Substitutions in a minibinder against a ChrR-like cupin protein

The target is a ChrR-like cupin domain-containing protein from an unclassified Paraburkholderia.

Target sequence: MLIKRQTETEWIEAGVPGVQNAILWGTKQGDGGHLTRFEANARAPRHSHVGAWEQIYVVQGHLKLGGIDIRTGDTVYSQGDDEHDAVAIEETIVLVTHHGGTQPGE

Starting binder sequence: MDEIYTFDYFKKELKVMSKYGSLDELFEEFEEFMEKNYGGDNKLAREIEEKSKKFPSTEDAIYYFLFYLFRSGNLNIFLDFAEYLKKKLQ

The two are predicted to dock like this:
């Protein structure tokens, strides 16, 4: 059993203004979980990865994902060929869990 | 049950990578590593290099390198590369 306390979260810049990531856990088999934090009005383009799946849970906030409003407590499942961008309407934190791993498509 | 890794584990490995003289030198090593251990087409390495070089600091670029491999399901590649570098630097 692994426990990561909220106060131990380590944020790293995502390379997109106003967006940071925090790795929570990962395996060599390509599974993992991380947090992503968006400042209000931050915009993050997304790439899909063939054969990868992810679940996004909105811990707090309001995100437009591919133009769809996703709010606190909402869950999104995406497969690797689903491509979408994200726009934070207010400060937003999401939990992202991804399952299985494949290389990005050629 | 597979071994679980956290960011605290990666920080030690990231310090090894930060000892390289430049980001360009680090990614040349990564390309060589990928060629030797993961086959001839280095599209993954080139994508990571292009995106990582846009960061203002080497430290941020190396964190992005880790996150890209983690998020693409290639944490095994990051861990293997870290071991490869340790052997070359000793």
């Amino acid at each position: 059993m692994l426990i990561k306390r909220q106060t131990e979260t380590e944020w790293i810049e995502a390379g997109v203004p106003g967006v940071q990531n925090a790795i929570l856990w990962g395996t060599k088999q390509g599974d993992g979980g991380h947090l992503t934090r968006f400042e209000a009005n931050a915009r993050a383009p997304r790439h899909s990865h063939v054969g990868a799946w992810e679940q996004i849970y909105v811990v707090q906030g309001h995100l437009k994902l591919g133009g769809i409003d996703i709010r606190t407590g909402d869950t999104v499942y995406s497969q690797g060929d689903d491509e979408h961008d994200a726009v934070a309407i207010e400060e937003t934190i999401v939990l992202v869990t991804h399952h299985g791993g494949t290389q990005p498509g050629e | 049950m597979d071994e679980i890794y956290t960011f605290d584990y990666f920080k030690k490995e990231l310090k090894v990578m930060s000892k390289y003289g430049s980001l360009d030198e680090l990614f040349e090593e990564f390309e060589e590593f990928m060629e030797k251990n993961y086959g001839g087409d280095n599209k993954l390495a080139r994508e990571i290099e292009e995106k990582s070089k846009k960061f203002p600091s080497t430290e941020d670029a190396i964190y992005y390198f880790l996150f890209y491999l983690f998020r693409s399901g290639n944490l095994n590649i990051f861990l293997d590369f870290a071991e490869y570098l340790k052997k070359k630097l000793q």

All structures and outcomes here are model predictions, and none has been tested experimentally.

The interface after I4A/F70S is predicted to be far less stable. The binder's Phe70 originally lies against target Ile23, Gly26, Gly32, His34 and His98, while its Ile4 only grazes the target. The mutant cannot be placed reliably. Losing the large ring is the likelier cause, although the two substitutions are not separated.

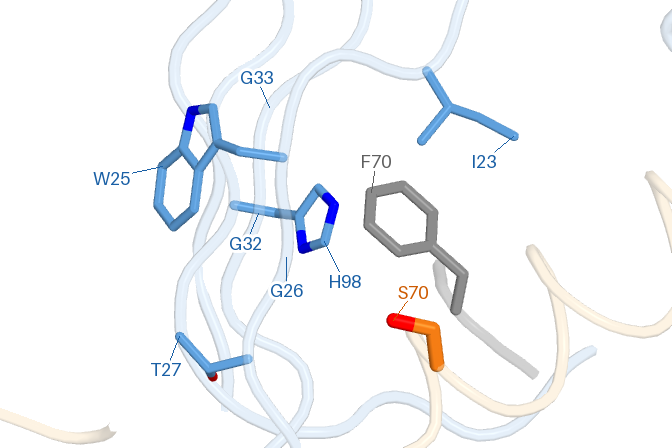
F70S among target Ile23, Gly26, Gly32 and His98, with the old side chain gray, the new one orange and target residues blue. Only one of the repeated predictions is pictured each time, with dashes for its possible hydrogen bonds; the text goes by what most predictions agree on, which may be fewer bonds.

For T6S/F67S, the model predicts severely impaired binding. Binder Ser6 keeps threonine's contact with target Leu2. Binder Phe67, however, covered target Asn21, Ile23 and His34, and serine scarcely reaches Asn21. The binder's Arg71 also loses its salt bridge to target Glu54, so the ring may support neighboring contacts as well as its own.

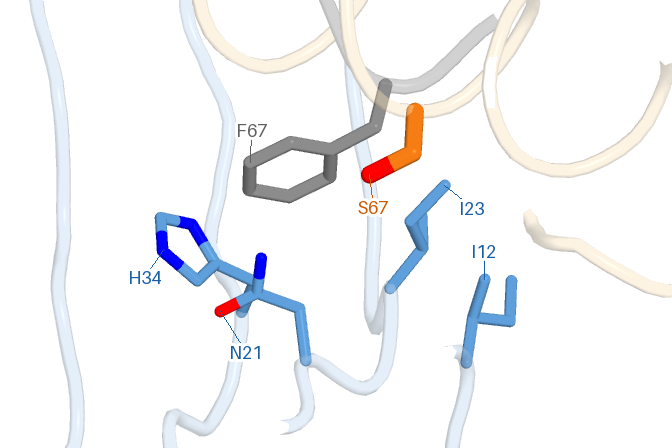
F67S with target Asn21, Ile23 and His34.

With R71H/S72T, the binder likely ranks alongside the best design so far. Binder His71 stays near target His34 and His98 and replaces arginine's salt bridge to Glu54 with a hydrogen bond. Binder Thr72 trades contact with target Pro104 for a hydrogen bond to Thr102. These exchanges seem to balance, and neither substitution is kept.

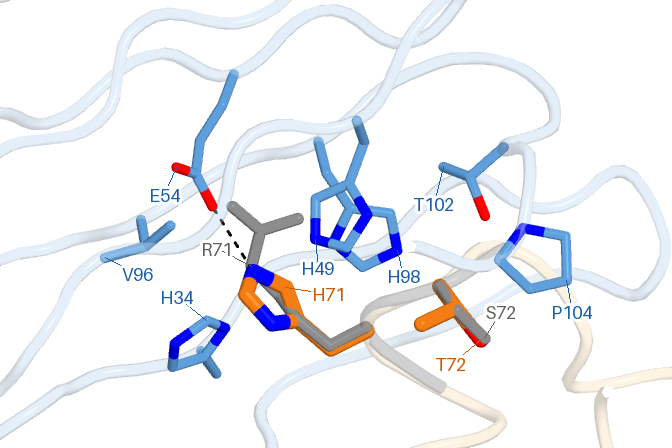
R71H/S72T with target His34, Glu54, His98, Thr102 and Pro104.

F67Y/F70M is predicted to make a poorer binder. Binder Tyr67 retains phenylalanine's partners. Binder Met70 touches target Ile23 and Trp25 but gives up Gly26, Gly32, His34 and His98. This suggests that a flexible hydrophobic chain is no replacement for a flat ring here.

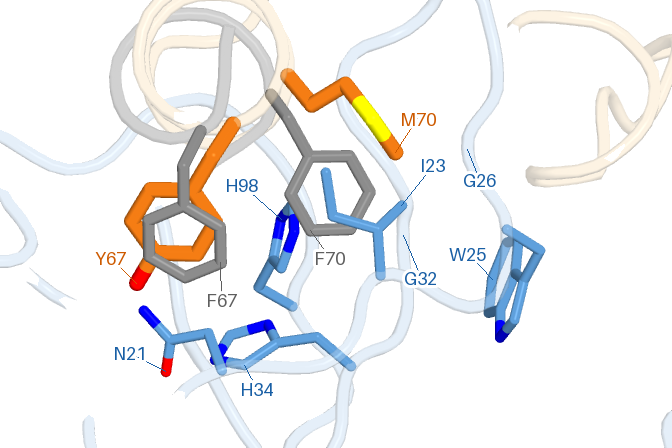
F70M and F67Y with target Asn21, Ile23, Trp25, His34 and His98.

Per the model, F7Y/F67S probably lowers affinity. Binder Tyr7 stays against target Glu10 while shifting from Ile23 to Ile12. Binder Ser67 again leaves its patch uncovered, and the Arg71 salt bridge again disappears. The repetition points to F67S and says little about Tyr7.

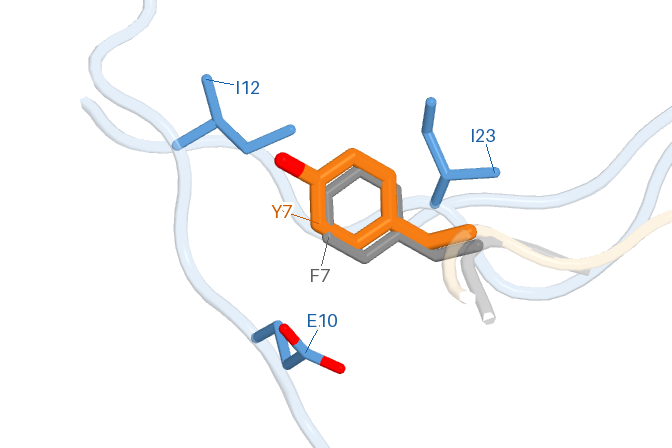
F7Y with target Glu10, Ile12 and Ile23.

The interface after F10L/D41R is plausibly more stable, according to the model. Binder position 10 only brushes target Ile23 with either side chain. Binder Asp41 had no lasting contact, whereas arginine just reaches target Glu106 and may suit that acidic residue better. Binder Asp8 gains a salt bridge to target Lys4, though Arg71 loses its hold on target His34 and His98. These mixed changes do not clearly explain the gain. Both substitutions are carried forward in the new best design so far.

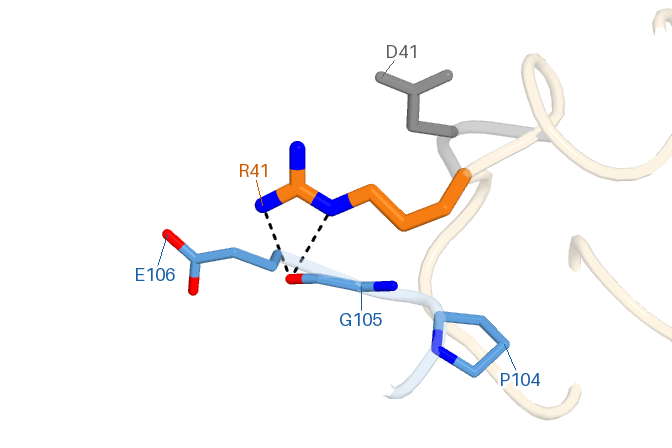
D41R with target Pro104, Gly105 and Glu106.

The prediction for F55Y/N76Q is impaired binding. Binder Phe55 rested on target Ala14 and Gly15, and tyrosine replaces the Ala14 packing with a hydrogen bond to its backbone. Binder Gln76 meets target Lys28 as asparagine did. The contacts give no clear reason for the loss, but a new hydrogen bond evidently does not guarantee a gain.

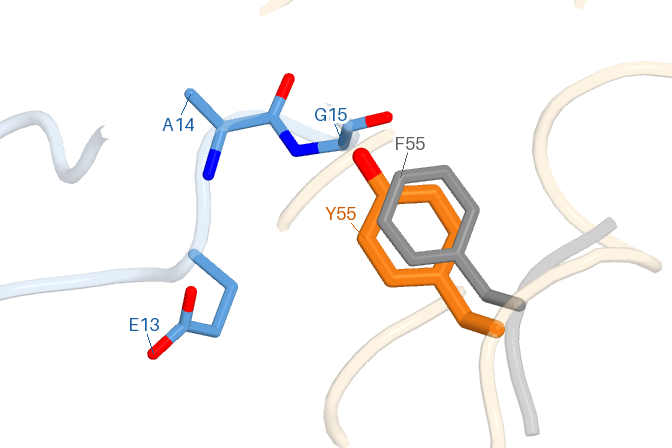
F55Y with target Glu13, Ala14 and Gly15.

With F70I/G73A, the binder is expected to rank below the best design so far. Binder Ala73 reaches target Gln29, where glycine offered no side chain. Branched Ile70, however, only skims the target and loses phenylalanine's backbone hydrogen bond to target His98. Shape again appears to matter beyond hydrophobicity.

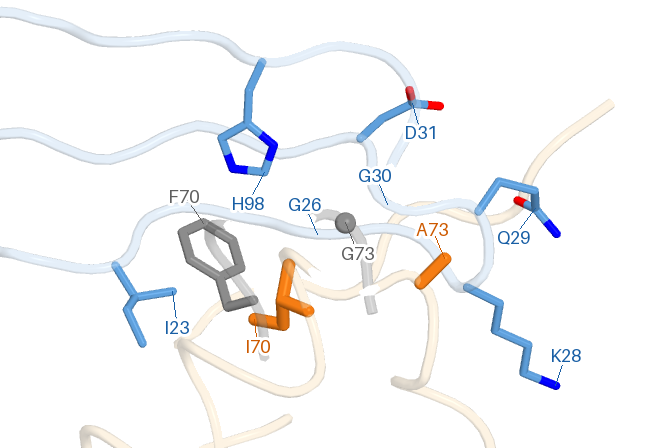
F70I/G73A with target Ile23, Gly26, Gln29 and His98.

I4H/F70Q is predicted to leave a much poorer binder. Binder His4 keeps the contacts that isoleucine now makes with target Leu2 and Trp25, and adds Thr27. Binder Gln70 hydrogen bonds to the backbone of target Trp25 but loses all of the ring's packing, probably a bad exchange.

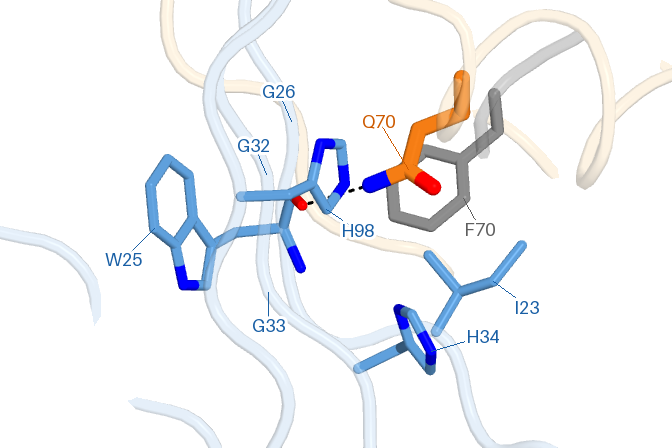
F70Q with target Ile23, Trp25, Gly32, His34 and His98.

In the model, E3G/G73S probably leaves affinity about where it was. Binder position 3 stays at the fringe of the interface. Binder Ser73 turns a glancing contact with target Gly30 into packing and a hydrogen bond to its backbone, while the salt bridge from binder Asp8 to target Lys4 is lost. Neither substitution is kept.

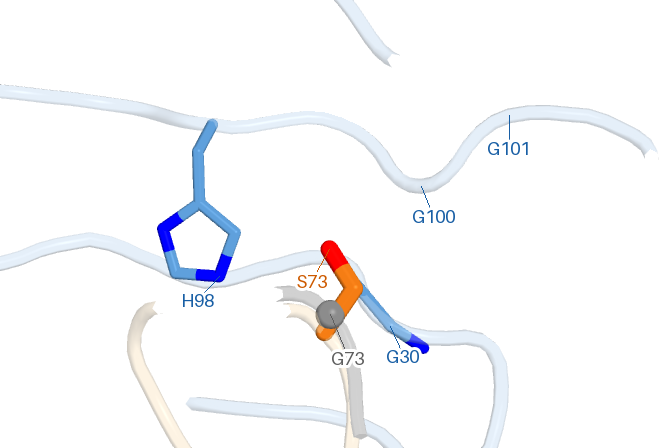
G73S with target Gly30, His98, Gly100 and Gly101.

The modelled interface after M34V/F70G is less stable. Binder position 34 makes no persistent target contact in either form. Binder Gly70 preserves the backbone hydrogen bond to target His98 but has no side chain to cover the surrounding surface. That bond alone seems insufficient, although M34V could also affect the binder's own fold.

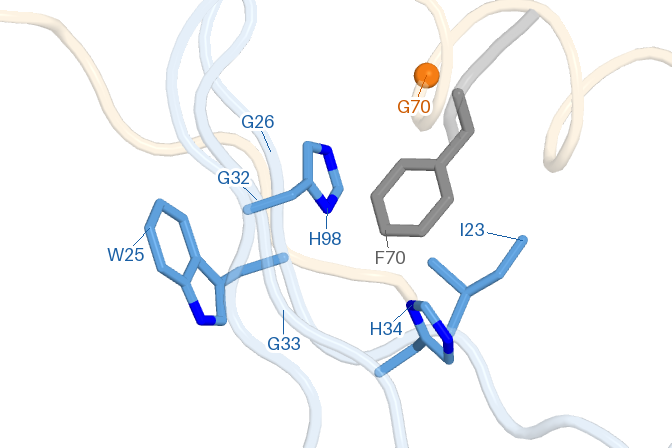
F70G with target Ile23, Gly32, Gly33, His34 and His98.

For Y5H/F70Q, the model returns impaired binding. Binder His5 keeps the main-chain hydrogen bond to target Gly26 but loses tyrosine's contact with Lys28. This time binder Gln70 touches target Ile23 and hydrogen bonds to Trp25, Gly33 and His98. Even these polar links apparently cannot make up for the lost aromatic packing.

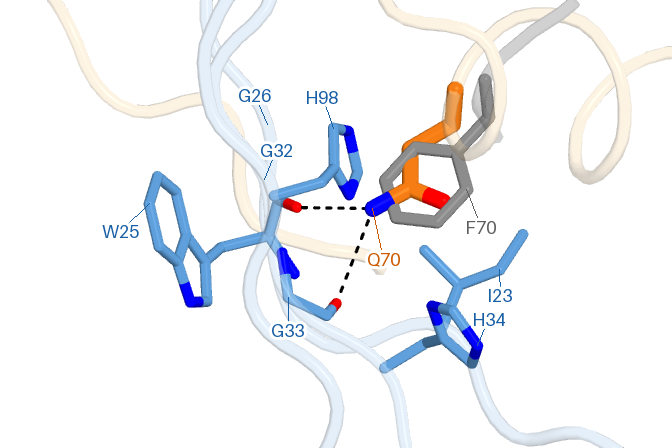
F70Q with target Ile23, Trp25, Gly33 and His98.

With R41D/L75F, the binder is predicted to fall below the best design so far. Restoring binder Asp41 removes the light contact with target Glu106. Binder Phe75 sits on target Gly26 and Thr27, as leucine did, while binder Phe70 loses target Gly33. Either the reversed charge or the added bulk could be responsible.

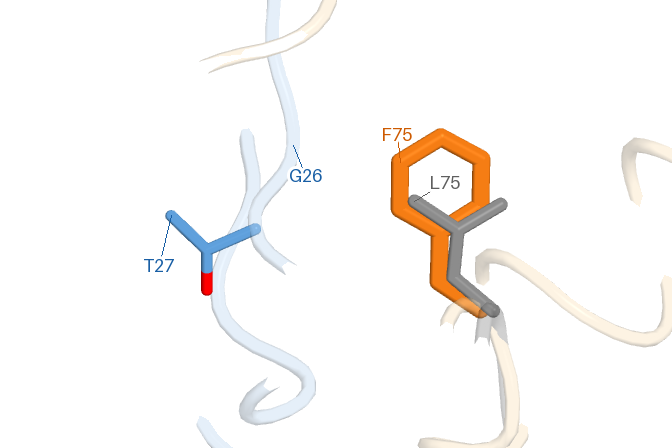
L75F with target Gly26 and Thr27.

L75F/N76Q is predicted to make a far poorer binder. Binder Phe75 now keeps only target Gly26, while Gln76 still meets target Lys28. The binder's Phe70 again loses target Gly33, and its Asp8 loses target Lys4. Larger side chains on this helix may disturb how the binder sits, though neither substitution has been tried alone.

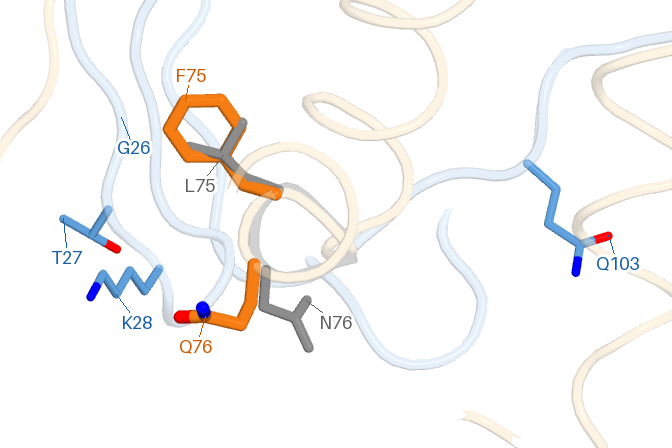
L75F/N76Q with target Gly26, Thr27 and Lys28.

Per the model, F7Y/Y63K probably boosts affinity. Binder Tyr7 retains target Glu10 and Ile23 and adds Ile12. Binder Lys63 touches target Ile12 as tyrosine did, and its positive charge may suit the nearby glutamates, although no salt bridge appears. Binder Phe55 also gains target Glu13, and Arg71 regains target His98. The credit belongs to the pair, and both are carried forward. F7Y also appeared in a weaker mutant, so a substitution cannot be judged apart from its partner.

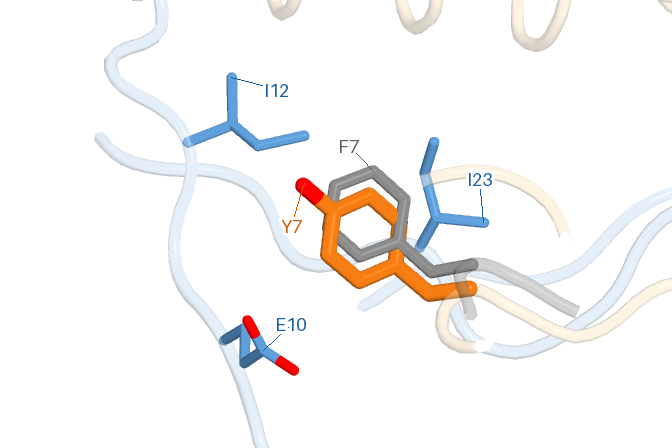
F7Y with target Glu10, Ile12 and Ile23.

The interface after Y64F/F70H is predicted to be about as stable as before. Binder position 64 remains marginal. Binder His70 touches less of the target than phenylalanine but keeps Ile23, Gly32 and His98, and adds a hydrogen bond to the Trp25 backbone. Histidine is also a flat aromatic ring, which may explain why it is tolerated. The best design so far stays unchanged.

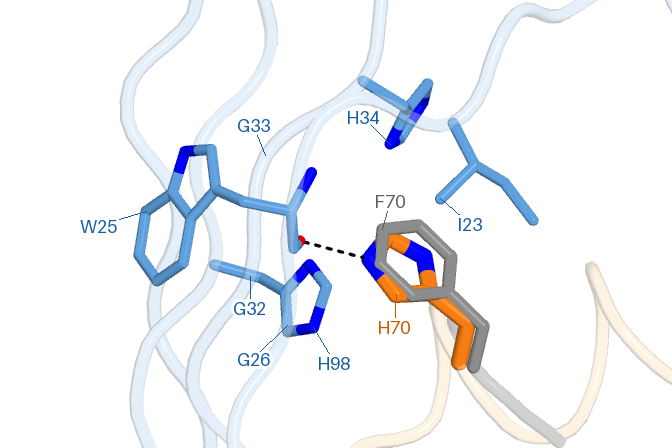
F70H with target Ile23, Trp25, Gly32 and His98.

For Y7W/L75D, the predicted result is greatly impaired binding. Binder Trp7 retains tyrosine's partners and adds a hydrogen bond to target Glu10. Binder Asp75 abandons leucine's packing against target Gly26 and Thr27, and binder Leu66 loses target Ile23. A charge in place of a nonpolar contact is the likelier culprit, but tryptophan's bulk may contribute.

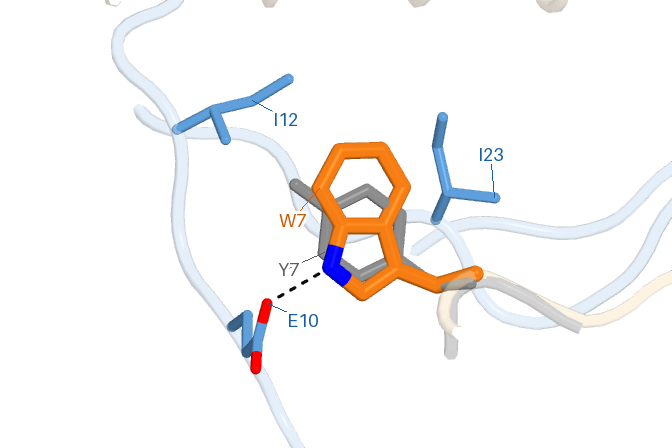
Y7W with target Glu10, Ile12 and Ile23.

The best design overall carries F7Y/F10L/D41R/Y63K. It is predicted to bind better than the starting design, and its interface is modelled with confidence.

Final binder sequence: MDEIYTYDYLKKELKVMSKYGSLDELFEEFEEFMEKNYGGRNKLAREIEEKSKKFPSTEDAIKYFLFYLFRSGNLNIFLDFAEYLKKKLQ

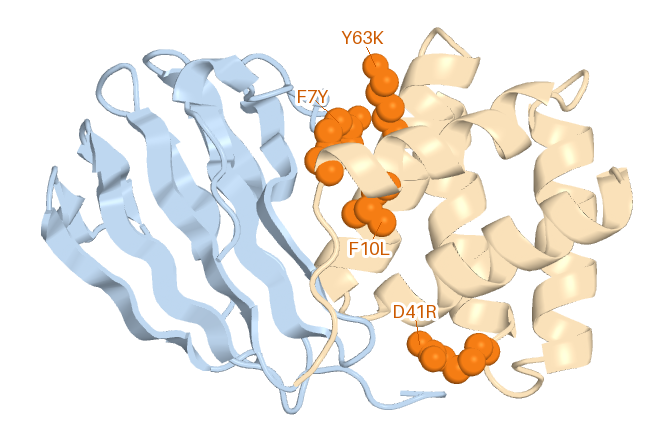
The final complex, with the target pale blue, the binder pale orange and side chains that differ from the start as orange spheres.

The predictions favor a binder that covers the target's Ile23, His34 and His98 and the neighboring glycines with aromatic rings. Binder position 70 does best with phenylalanine or histidine, and position 67 appears to need a large side chain such as phenylalanine. Leucine is preferred at binder position 75, against target Gly26 and Thr27. Around this center, the favored design places Tyr7 by target Glu10, Ile12 and Ile23, Phe55 over Ala14 and Gly15, and Tyr5 and Asn76 by Lys28. Binder position 71 suits a side chain that can pair with target Glu54, and positive charges at binder positions 41 and 63 accompany the gains without being isolated as their cause.

The predictions argue against nonaromatic residues at binder position 70, serine at 67, phenylalanine or aspartate at 75, and glutamine at 76, though each was tried only alongside another substitution. They generally disfavor giving up broad packing for extra hydrogen bonds.